The target was adenine phosphoribosyltransferase from Oceanococcus atlanticus.

Target sequence: MGGFDPSGGAGILADARMLNALGGHACALVTLNTSQGRASWRSASAQPVALLREQWQGLADSLPIHAIKIGAVANAEQIAWLTELITDLKVPVVLDPVLTSSSGGHLSAAQDLMALLDHCTVITPNRAEAETLLGPTNPHDAPCAVLITGSDAAQQTGQTTALHQLYAQGQLSRWESPVLPGRYRGSGCMLASAIAGFLGCGLTLEDAVGHGLAAVQPMLQHAWRFEDGVHLPRAPQ

Starting minibinder sequence: MSENEVEIYPALQEKETPDGEIEEYLFMIFWFRGRFHHARADPNGRVHVEGLDLADEEERRLLERLKREAREFVREWRRRR

The two are predicted to dock like this:
Amino acid sequence: MGGFDPSGGAGILADARMLNALGGHACALVTLNTSQGRASWRSASAQPVALLREQWQGLADSLPIHAIKIGAVANAEQIAWLTELITDLKVPVVLDPVLTSSSGGHLSAAQDLMALLDHCTVITPNRAEAETLLGPTNPHDAPCAVLITGSDAAQQTGQTTALHQLYAQGQLSRWESPVLPGRYRGSGCMLASAIAGFLGCGLTLEDAVGHGLAAVQPMLQHAWRFEDGVHLPRAPQ
Amino acid sequence: MSENEVEIYPALQEKETPDGEIEEYLFMIFWFRGRFHHARADPNGRVHVEGLDLADEEERRLLERLKREAREFVREWRRRR
Repeated sequence: MGGFDPSGGAGILADARMLNALGGHACALVTLNTSQGRASWRSASAQPVALLREQWQGLADSLPIHAIKIGAVANAEQIAWLTELITDLKVPVVLDPVLTSSSGGHLSAAQDLMALLDHCTVITPNRAEAETLLGPTNPHDAPCAVLITGSDAAQQTGQTTALHQLYAQGQLSRWESPVLPGRYRGSGCMLASAIAGFLGCGLTLEDAVGHGLAAVQPMLQHAWRFEDGVHLPRAPQ
Repeated sequence: MSENEVEIYPALQEKETPDGEIEEYLFMIFWFRGRFHHARADPNGRVHVEGLDLADEEERRLLERLKREAREFVREWRRRR
């Protein structure tokens, strides 16, 4: 589940690209229909829950669903429906906590998103997102596992290696991955989707995170590169 | 890139044991002949390759090749650390 990015760089298209490269089969529900280019954003339109519910039913009636990745969600109504949906499911749920809101809705969407955490297998925030979602809460005390990703922080400080930290079951595990120059659209989307795909195959959370982090790297190394430094990831050809 | 070449992409995990020691696990994604494959090396260097059907002879040959590629990669990775 996630937003539609018409540039193909992020959202459900990035999710599908990552899963297809791994030999998976992506199904997608569009939560947000966005207007944006490769390097610019304009607007978004939320999809009604009635349509999402109908789409989900069609998929669930006809396909085995092995895992769920949740990206951008538009509003509290979508979050409430997703909470209802995932409460009774027995498949892995990965949340990439991308919050989108119109004015004035920020605090409500954040509070409603916290309700999802009780039902997630793992959330994959960067450092800034983790601060927004958890505030002063220790990640060890979060309602689910927390993978704090390090690529954005490493990029901002000019580091060539990102540090990622998984808080799960009272333990802290650390991963390192290379940081490539430039900005890569949808890298967080691809990571969360890869983790969901590996969890859906029955891997443990630690193994899914490790393989997910590794799987994103070839997508970045084979990216379609642009002079302005904003690149579009691609699978190896 | 040649169809017979293997690209390997690593992610290094560090875990602290209860007695304070650091264990390193190396996670690897292989790109070979249009497919991703995945493996993990434990702290002692033993390599585990997953997702192959060992009842299939071609998959068994692939397993052996990927294990060799992974062991070589792990050896080189550790020399550079």

All structures here were computed rather than measured, so every effect on binding is a prediction.

The first design changed binder phenylalanine 27 to histidine and histidine 38 to arginine, and it came out far ahead in the prediction. On the binder's second strand, His27 kept the phenylalanine's packing against target Asp207, Gly210 and His211 and added a hydrogen bond to Asp207, which a nonpolar ring cannot offer. On the third strand, Arg38 still lay against target Phe198 and His211 but also reached Leu203. Binder Gln13 gained hydrogen bonds to target Ser173 and Glu206, although a few other contacts were lost. Neither edit could be credited alone, and both were carried into the current lead.

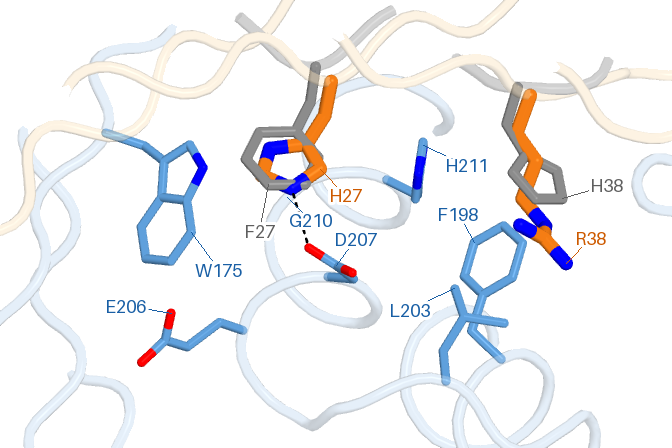
Phenylalanine 27 to histidine and histidine 38 to arginine near target Phe198, Leu203, Asp207 and His211, with old side chains gray, new ones orange and target residues blue. Throughout, dashed lines are the polar contacts of just the one model drawn; some don't hold up in repeat predictions, and the text doesn't count them.

Changing glutamine 13 to phenylalanine was predicted to be highly damaging. The ring packed against target Ser173, Trp175 and Glu206, but could not replace the amide's hydrogen bonds to Ser173 and Glu206. This first-strand position appeared to need a polar partner for those side chains.

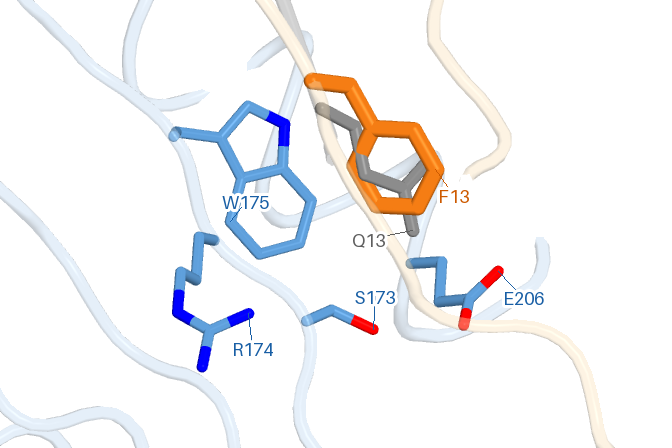
Glutamine 13 to phenylalanine beside target Ser173, Trp175 and Glu206.

With tyrosine 9 changed to arginine, the design ranked far lower. The tyrosine had rested on Pro218 and Gln221 in a target helix. The variant could not be placed reliably on the target, so there were no new contacts to explain the loss.

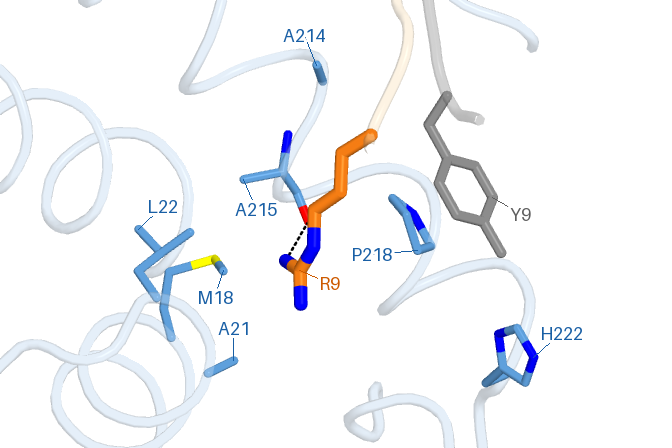
Tyrosine 9 to arginine near target Pro218 and His222.

Tyrosine 9 to asparagine, together with arginine 38 to tyrosine, was predicted to be tolerated, leaving the current lead in place. Asn9 still touched target Pro218 and hydrogen-bonded to Gln221, while Tyr38 covered the same target residues as the arginine: Phe198, Leu203 and His211. That suggested packing mattered more than charge at position 38.

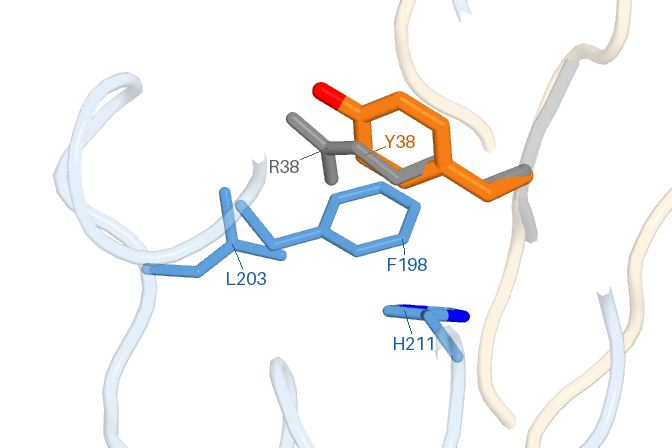
Arginine 38 to tyrosine against target Phe198, Leu203 and His211.

The design combining glutamate 14 to aspartate with isoleucine 29 to phenylalanine was expected to be a much weaker binder. Asp14 kept the backbone hydrogen bond to target Arg174 and even added a salt bridge. Phe29, however, traded the isoleucine's contact with target Ala215 for Gly210, and the binder shifted. The ring may have been too bulky for this helix face, though the edits were not separated.

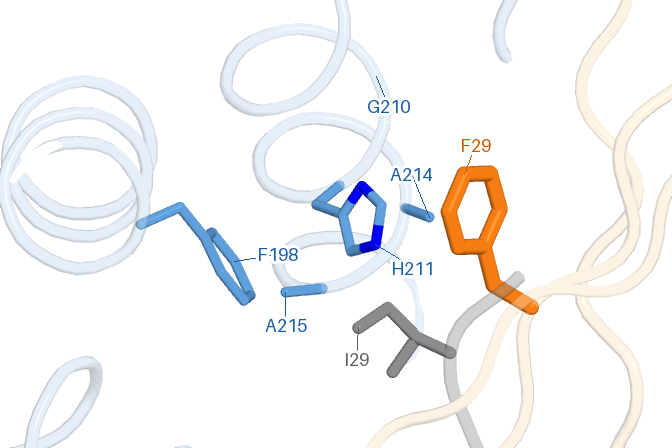
Isoleucine 29 to phenylalanine near target Gly210, His211, Ala214 and Ala215.

Glutamate 7 to lysine with alanine 11 to glutamate came out far behind in the prediction, with no trustworthy bound arrangement. Binder Glu7, in a loop, had only grazed target Gln221, whereas Ala11 had packed on target Ala214. A large charged group in that nonpolar spot was a plausible but unconfirmed cause.

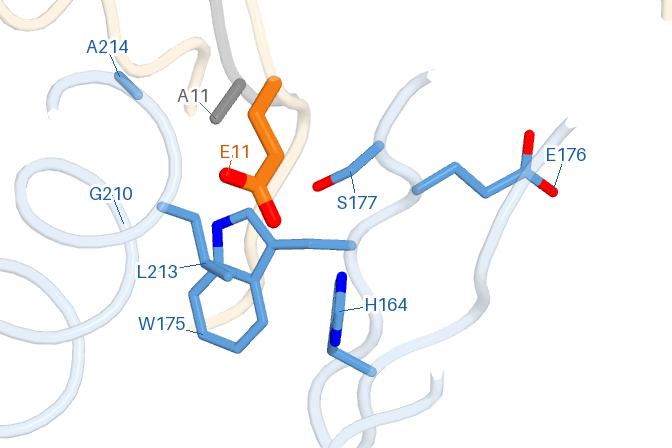
Alanine 11 to glutamate, laid onto the earlier design's pose, near target Trp175, Leu213 and Ala214.

Changing isoleucine 29 to glycine and phenylalanine 36 to alanine gave a design that ranked lower. Ile29 had covered target His211, Ala214 and Ala215, and Phe36 had filled a hydrophobic patch of target Met18, Ala21, Leu22, Pro218, Met219 and Pro236. Their small replacements hardly reached the target, so lost packing was the likely cost.

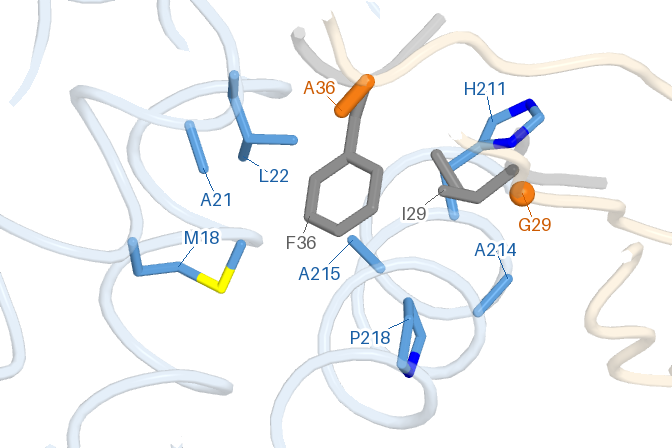
Isoleucine 29 to glycine and phenylalanine 36 to alanine near target Ala21, Leu22, Ala214 and Pro218.

Alanine 41 to methionine was predicted to be advantageous, and this design became the current lead. Neither side chain at this third-strand position touched the target consistently. Elsewhere, binder Glu16 gained a backbone hydrogen bond to target Leu172, and binder His27 packed on target Trp175. The methionine may have acted indirectly, by settling the binder's own fold.

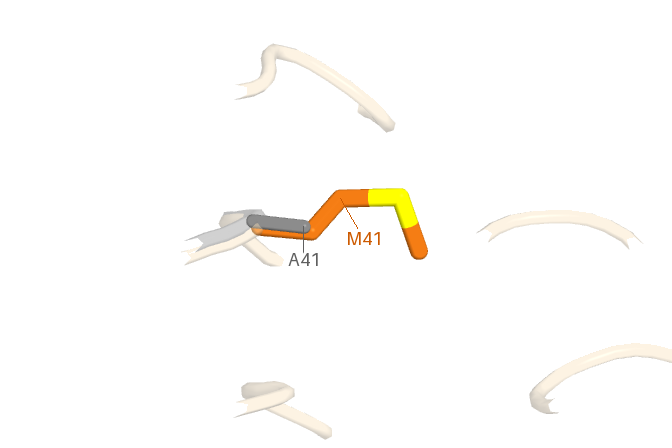
Alanine 41 to methionine, with no target residue close enough to be drawn.

Isoleucine 29 to methionine ranked about level with the current lead and was not kept. Met29 preserved the contacts with target His211, Ala214 and Ala215 and extended to Phe198, while binder His27 lost its packing on target Trp175. A flexible hydrophobic chain seemed to serve as well as a branched one.

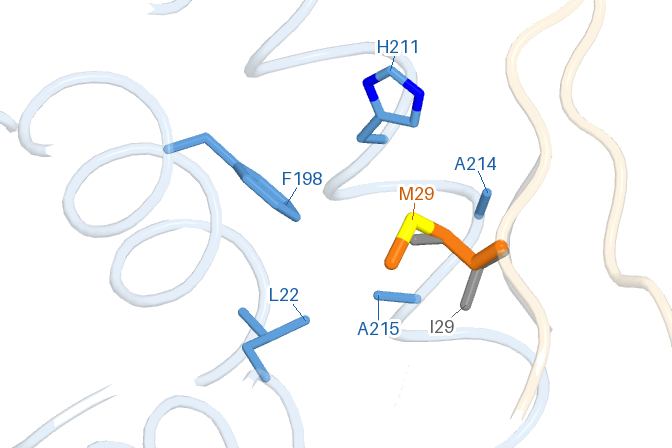
Isoleucine 29 to methionine near target Phe198, His211, Ala214 and Ala215.

Alanine 11 to proline, paired with glutamate 16 to aspartate, was predicted to be very damaging. Pro11 added target Trp175 to the existing Ala214 contact. Asp16 formed a salt bridge with target Arg174 but gave up the backbone bond to Leu172. Proline lacks an amide hydrogen and fits strands poorly, so either edit might have disturbed the pairing of binder and target strands.

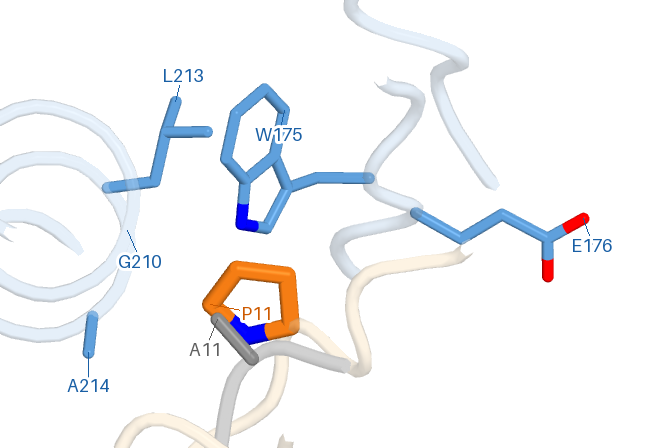
Alanine 11 to proline beside target Trp175 and Ala214.

When phenylalanine 36 was changed to leucine, the design came out even in the prediction and was set aside. Leu36 packed only on target Leu22 and Phe198, giving up most of the ring's patch. Neighboring binder Trp31 gained contact with target Pro218 and a hydrogen bond to the backbone of Ala21, which perhaps compensated.

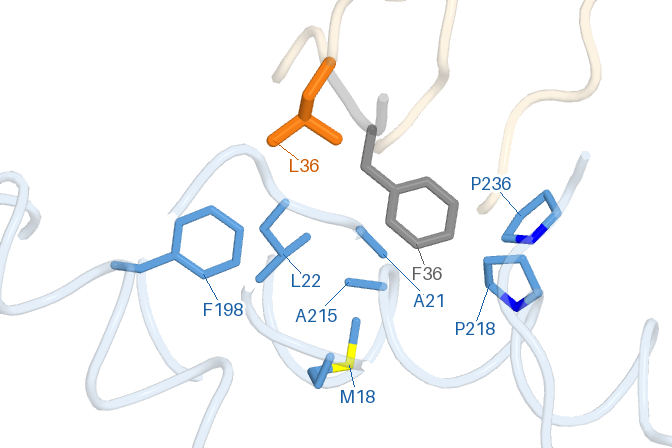
Phenylalanine 36 to leucine near target Ala21, Leu22, Phe198 and Pro218.

Arginine 40 to leucine was also predicted to be tolerated, without displacing the current lead. The salt bridge to target Asp207 disappeared, and the leucine merely brushed Asp207 and His211. That charge pair seemed dispensable, possibly because binder His27 still bonded to the same aspartate.

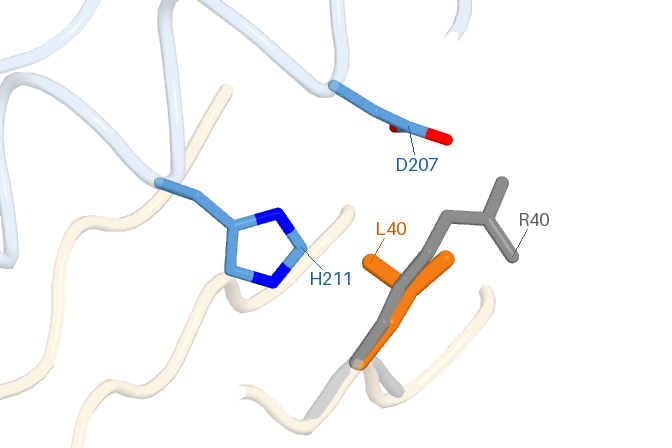
Arginine 40 to leucine beside target Asp207 and His211.

A design with phenylalanine 36 to methionine and arginine 38 to leucine was expected to bind about as well as the current lead, and was not adopted. Met36 retained only target Leu22, and Leu38 held target Phe198 and His211 but not Leu203. Binder Trp31 again picked up target Pro218. Medium-sized hydrophobic side chains appeared sufficient at both positions.

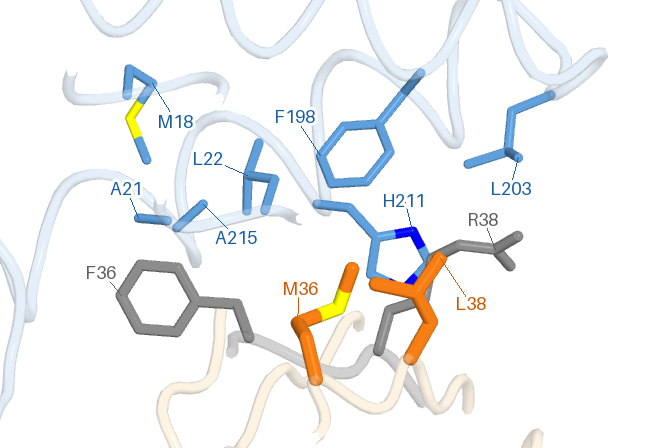
Phenylalanine 36 to methionine and arginine 38 to leucine near target Leu22, Phe198 and His211.

Histidine 27 to tyrosine with isoleucine 29 to glycine ranked far lower. Tyr27 reproduced the histidine's contacts, including the hydrogen bond to target Asp207. Gly29 again left the target helix largely uncovered, and binder Gln13 lost its bonds to target Ser173 and Glu206. Those losses probably mattered, but the tyrosine's share could not be determined.

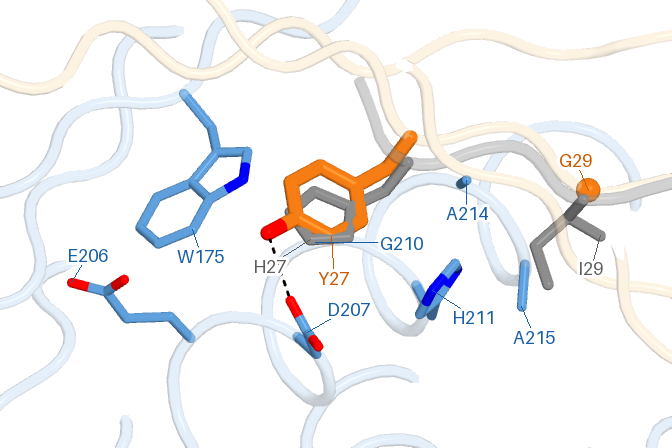
Histidine 27 to tyrosine and isoleucine 29 to glycine near target Trp175, Asp207, His211 and Ala214.

On its own, tyrosine 9 to asparagine was predicted to be neutral, and the tyrosine stayed. Asn9 kept the contact with target Pro218 and dropped the one with Gln221. An aromatic ring therefore seemed unnecessary here, and the earlier trouble with arginine may have come from its charge or length.

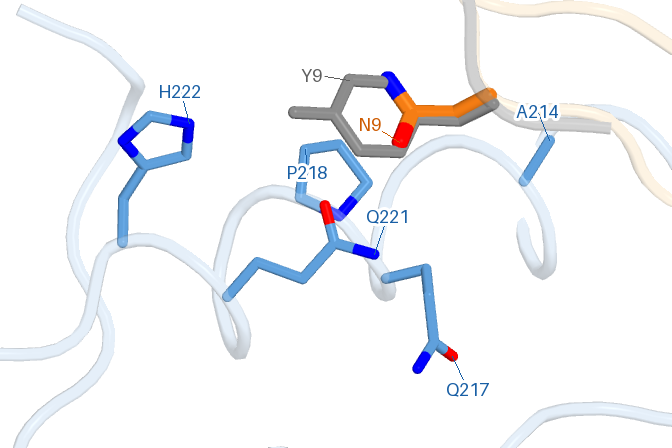
Tyrosine 9 to asparagine near target Pro218 and Gln221.

Arginine 35 to lysine left the predicted ranking essentially unchanged and was not carried forward. The arginine had only skimmed target Ala21, Leu22 and Gly23, and the lysine made no lasting contact, so there was probably little to lose.

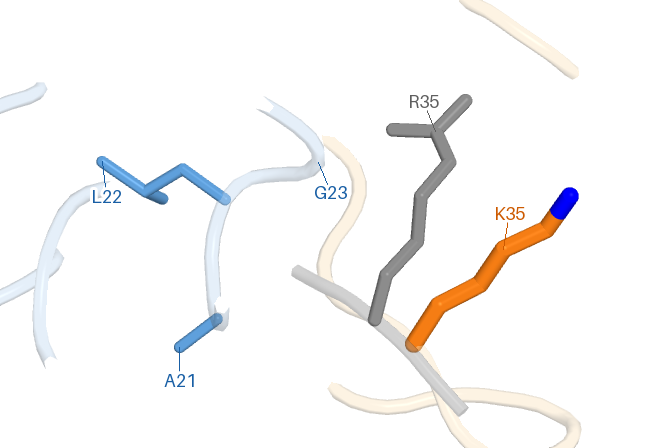
Arginine 35 to lysine near target Ala21, Leu22 and Gly23.

Glutamate 7 to aspartate with alanine 11 to proline fell far behind in the prediction. Neither acidic residue at position 7 engaged the target steadily. Pro11 again packed on target Trp175 and Ala214, while binder Gln13 and Lys15 lost hydrogen bonds to target Ser173 and Gln171, respectively. Proline, now shared by two poorly ranked designs, was the likelier cause.

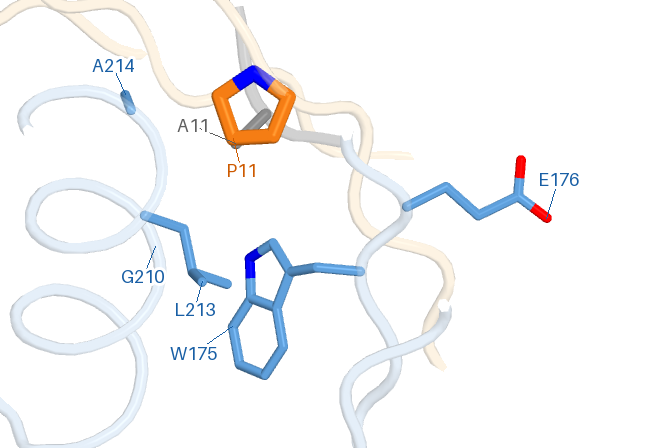
Alanine 11 to proline near target Trp175, Glu176 and Ala214.

Changing leucine 12 to isoleucine and glutamate 14 to phenylalanine produced a design expected to be a weaker binder. Ile12 gained a backbone bond to target Glu176, and Phe14 added packing on target Leu163, Arg174 and Glu176. Yet binder Gln13 and Lys15 again lost their bonds to target Ser173 and Gln171, suggesting that the added packing did not make up for the weakened polar network.

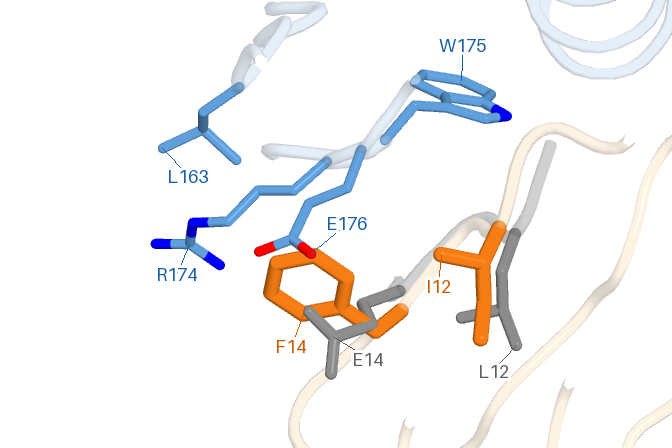
Leucine 12 to isoleucine and glutamate 14 to phenylalanine near target Leu163, Arg174 and Glu176.

The best design overall carried phenylalanine 27 to histidine, histidine 38 to arginine and alanine 41 to methionine. It ranked far higher than the start, with a confidently predicted interface.

Final sequence: MSENEVEIYPALQEKETPDGEIEEYLHMIFWFRGRFHRARMDPNGRVHVEGLDLADEEERRLLERLKREAREFVREWRRRR

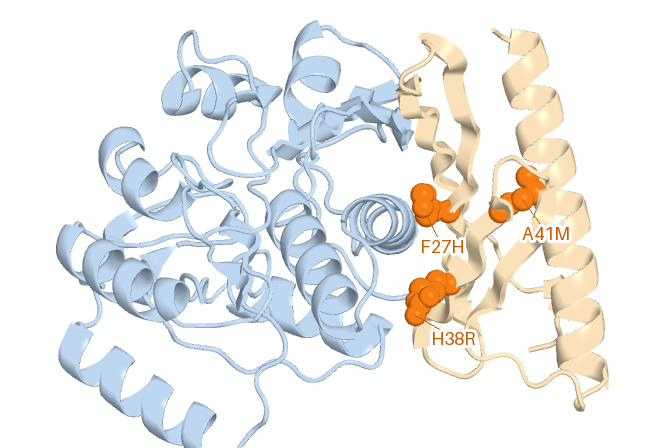
The whole final complex, with the target pale blue, the binder pale orange and side chains that differ from the start as orange spheres.

The predictions favored a binder whose first strand paired with the target's through the backbones of binder Glu14 and Glu16, with polar Gln13 bonding to target Ser173 and Glu206. Against the target helices, they favored small Ala11, a hydrogen-bonding His27 facing target Asp207, and isoleucine or methionine at binder position 29. Position 36 accepted phenylalanine, leucine or methionine, supported by binder Trp31. Position 38 accepted arginine, tyrosine or leucine, all able to cover target Phe198 and His211. Position 9 took tyrosine or asparagine, and methionine helped at 41 from outside the interface.

The clearest things to avoid were phenylalanine at binder position 13 and arginine at 9. Proline or glutamate at 11, glycine or phenylalanine at 29, and alanine at 36 were also disfavored, though only tested alongside other edits. Added salt bridges or packing did not rescue designs that lost hydrogen bonds along the first strand.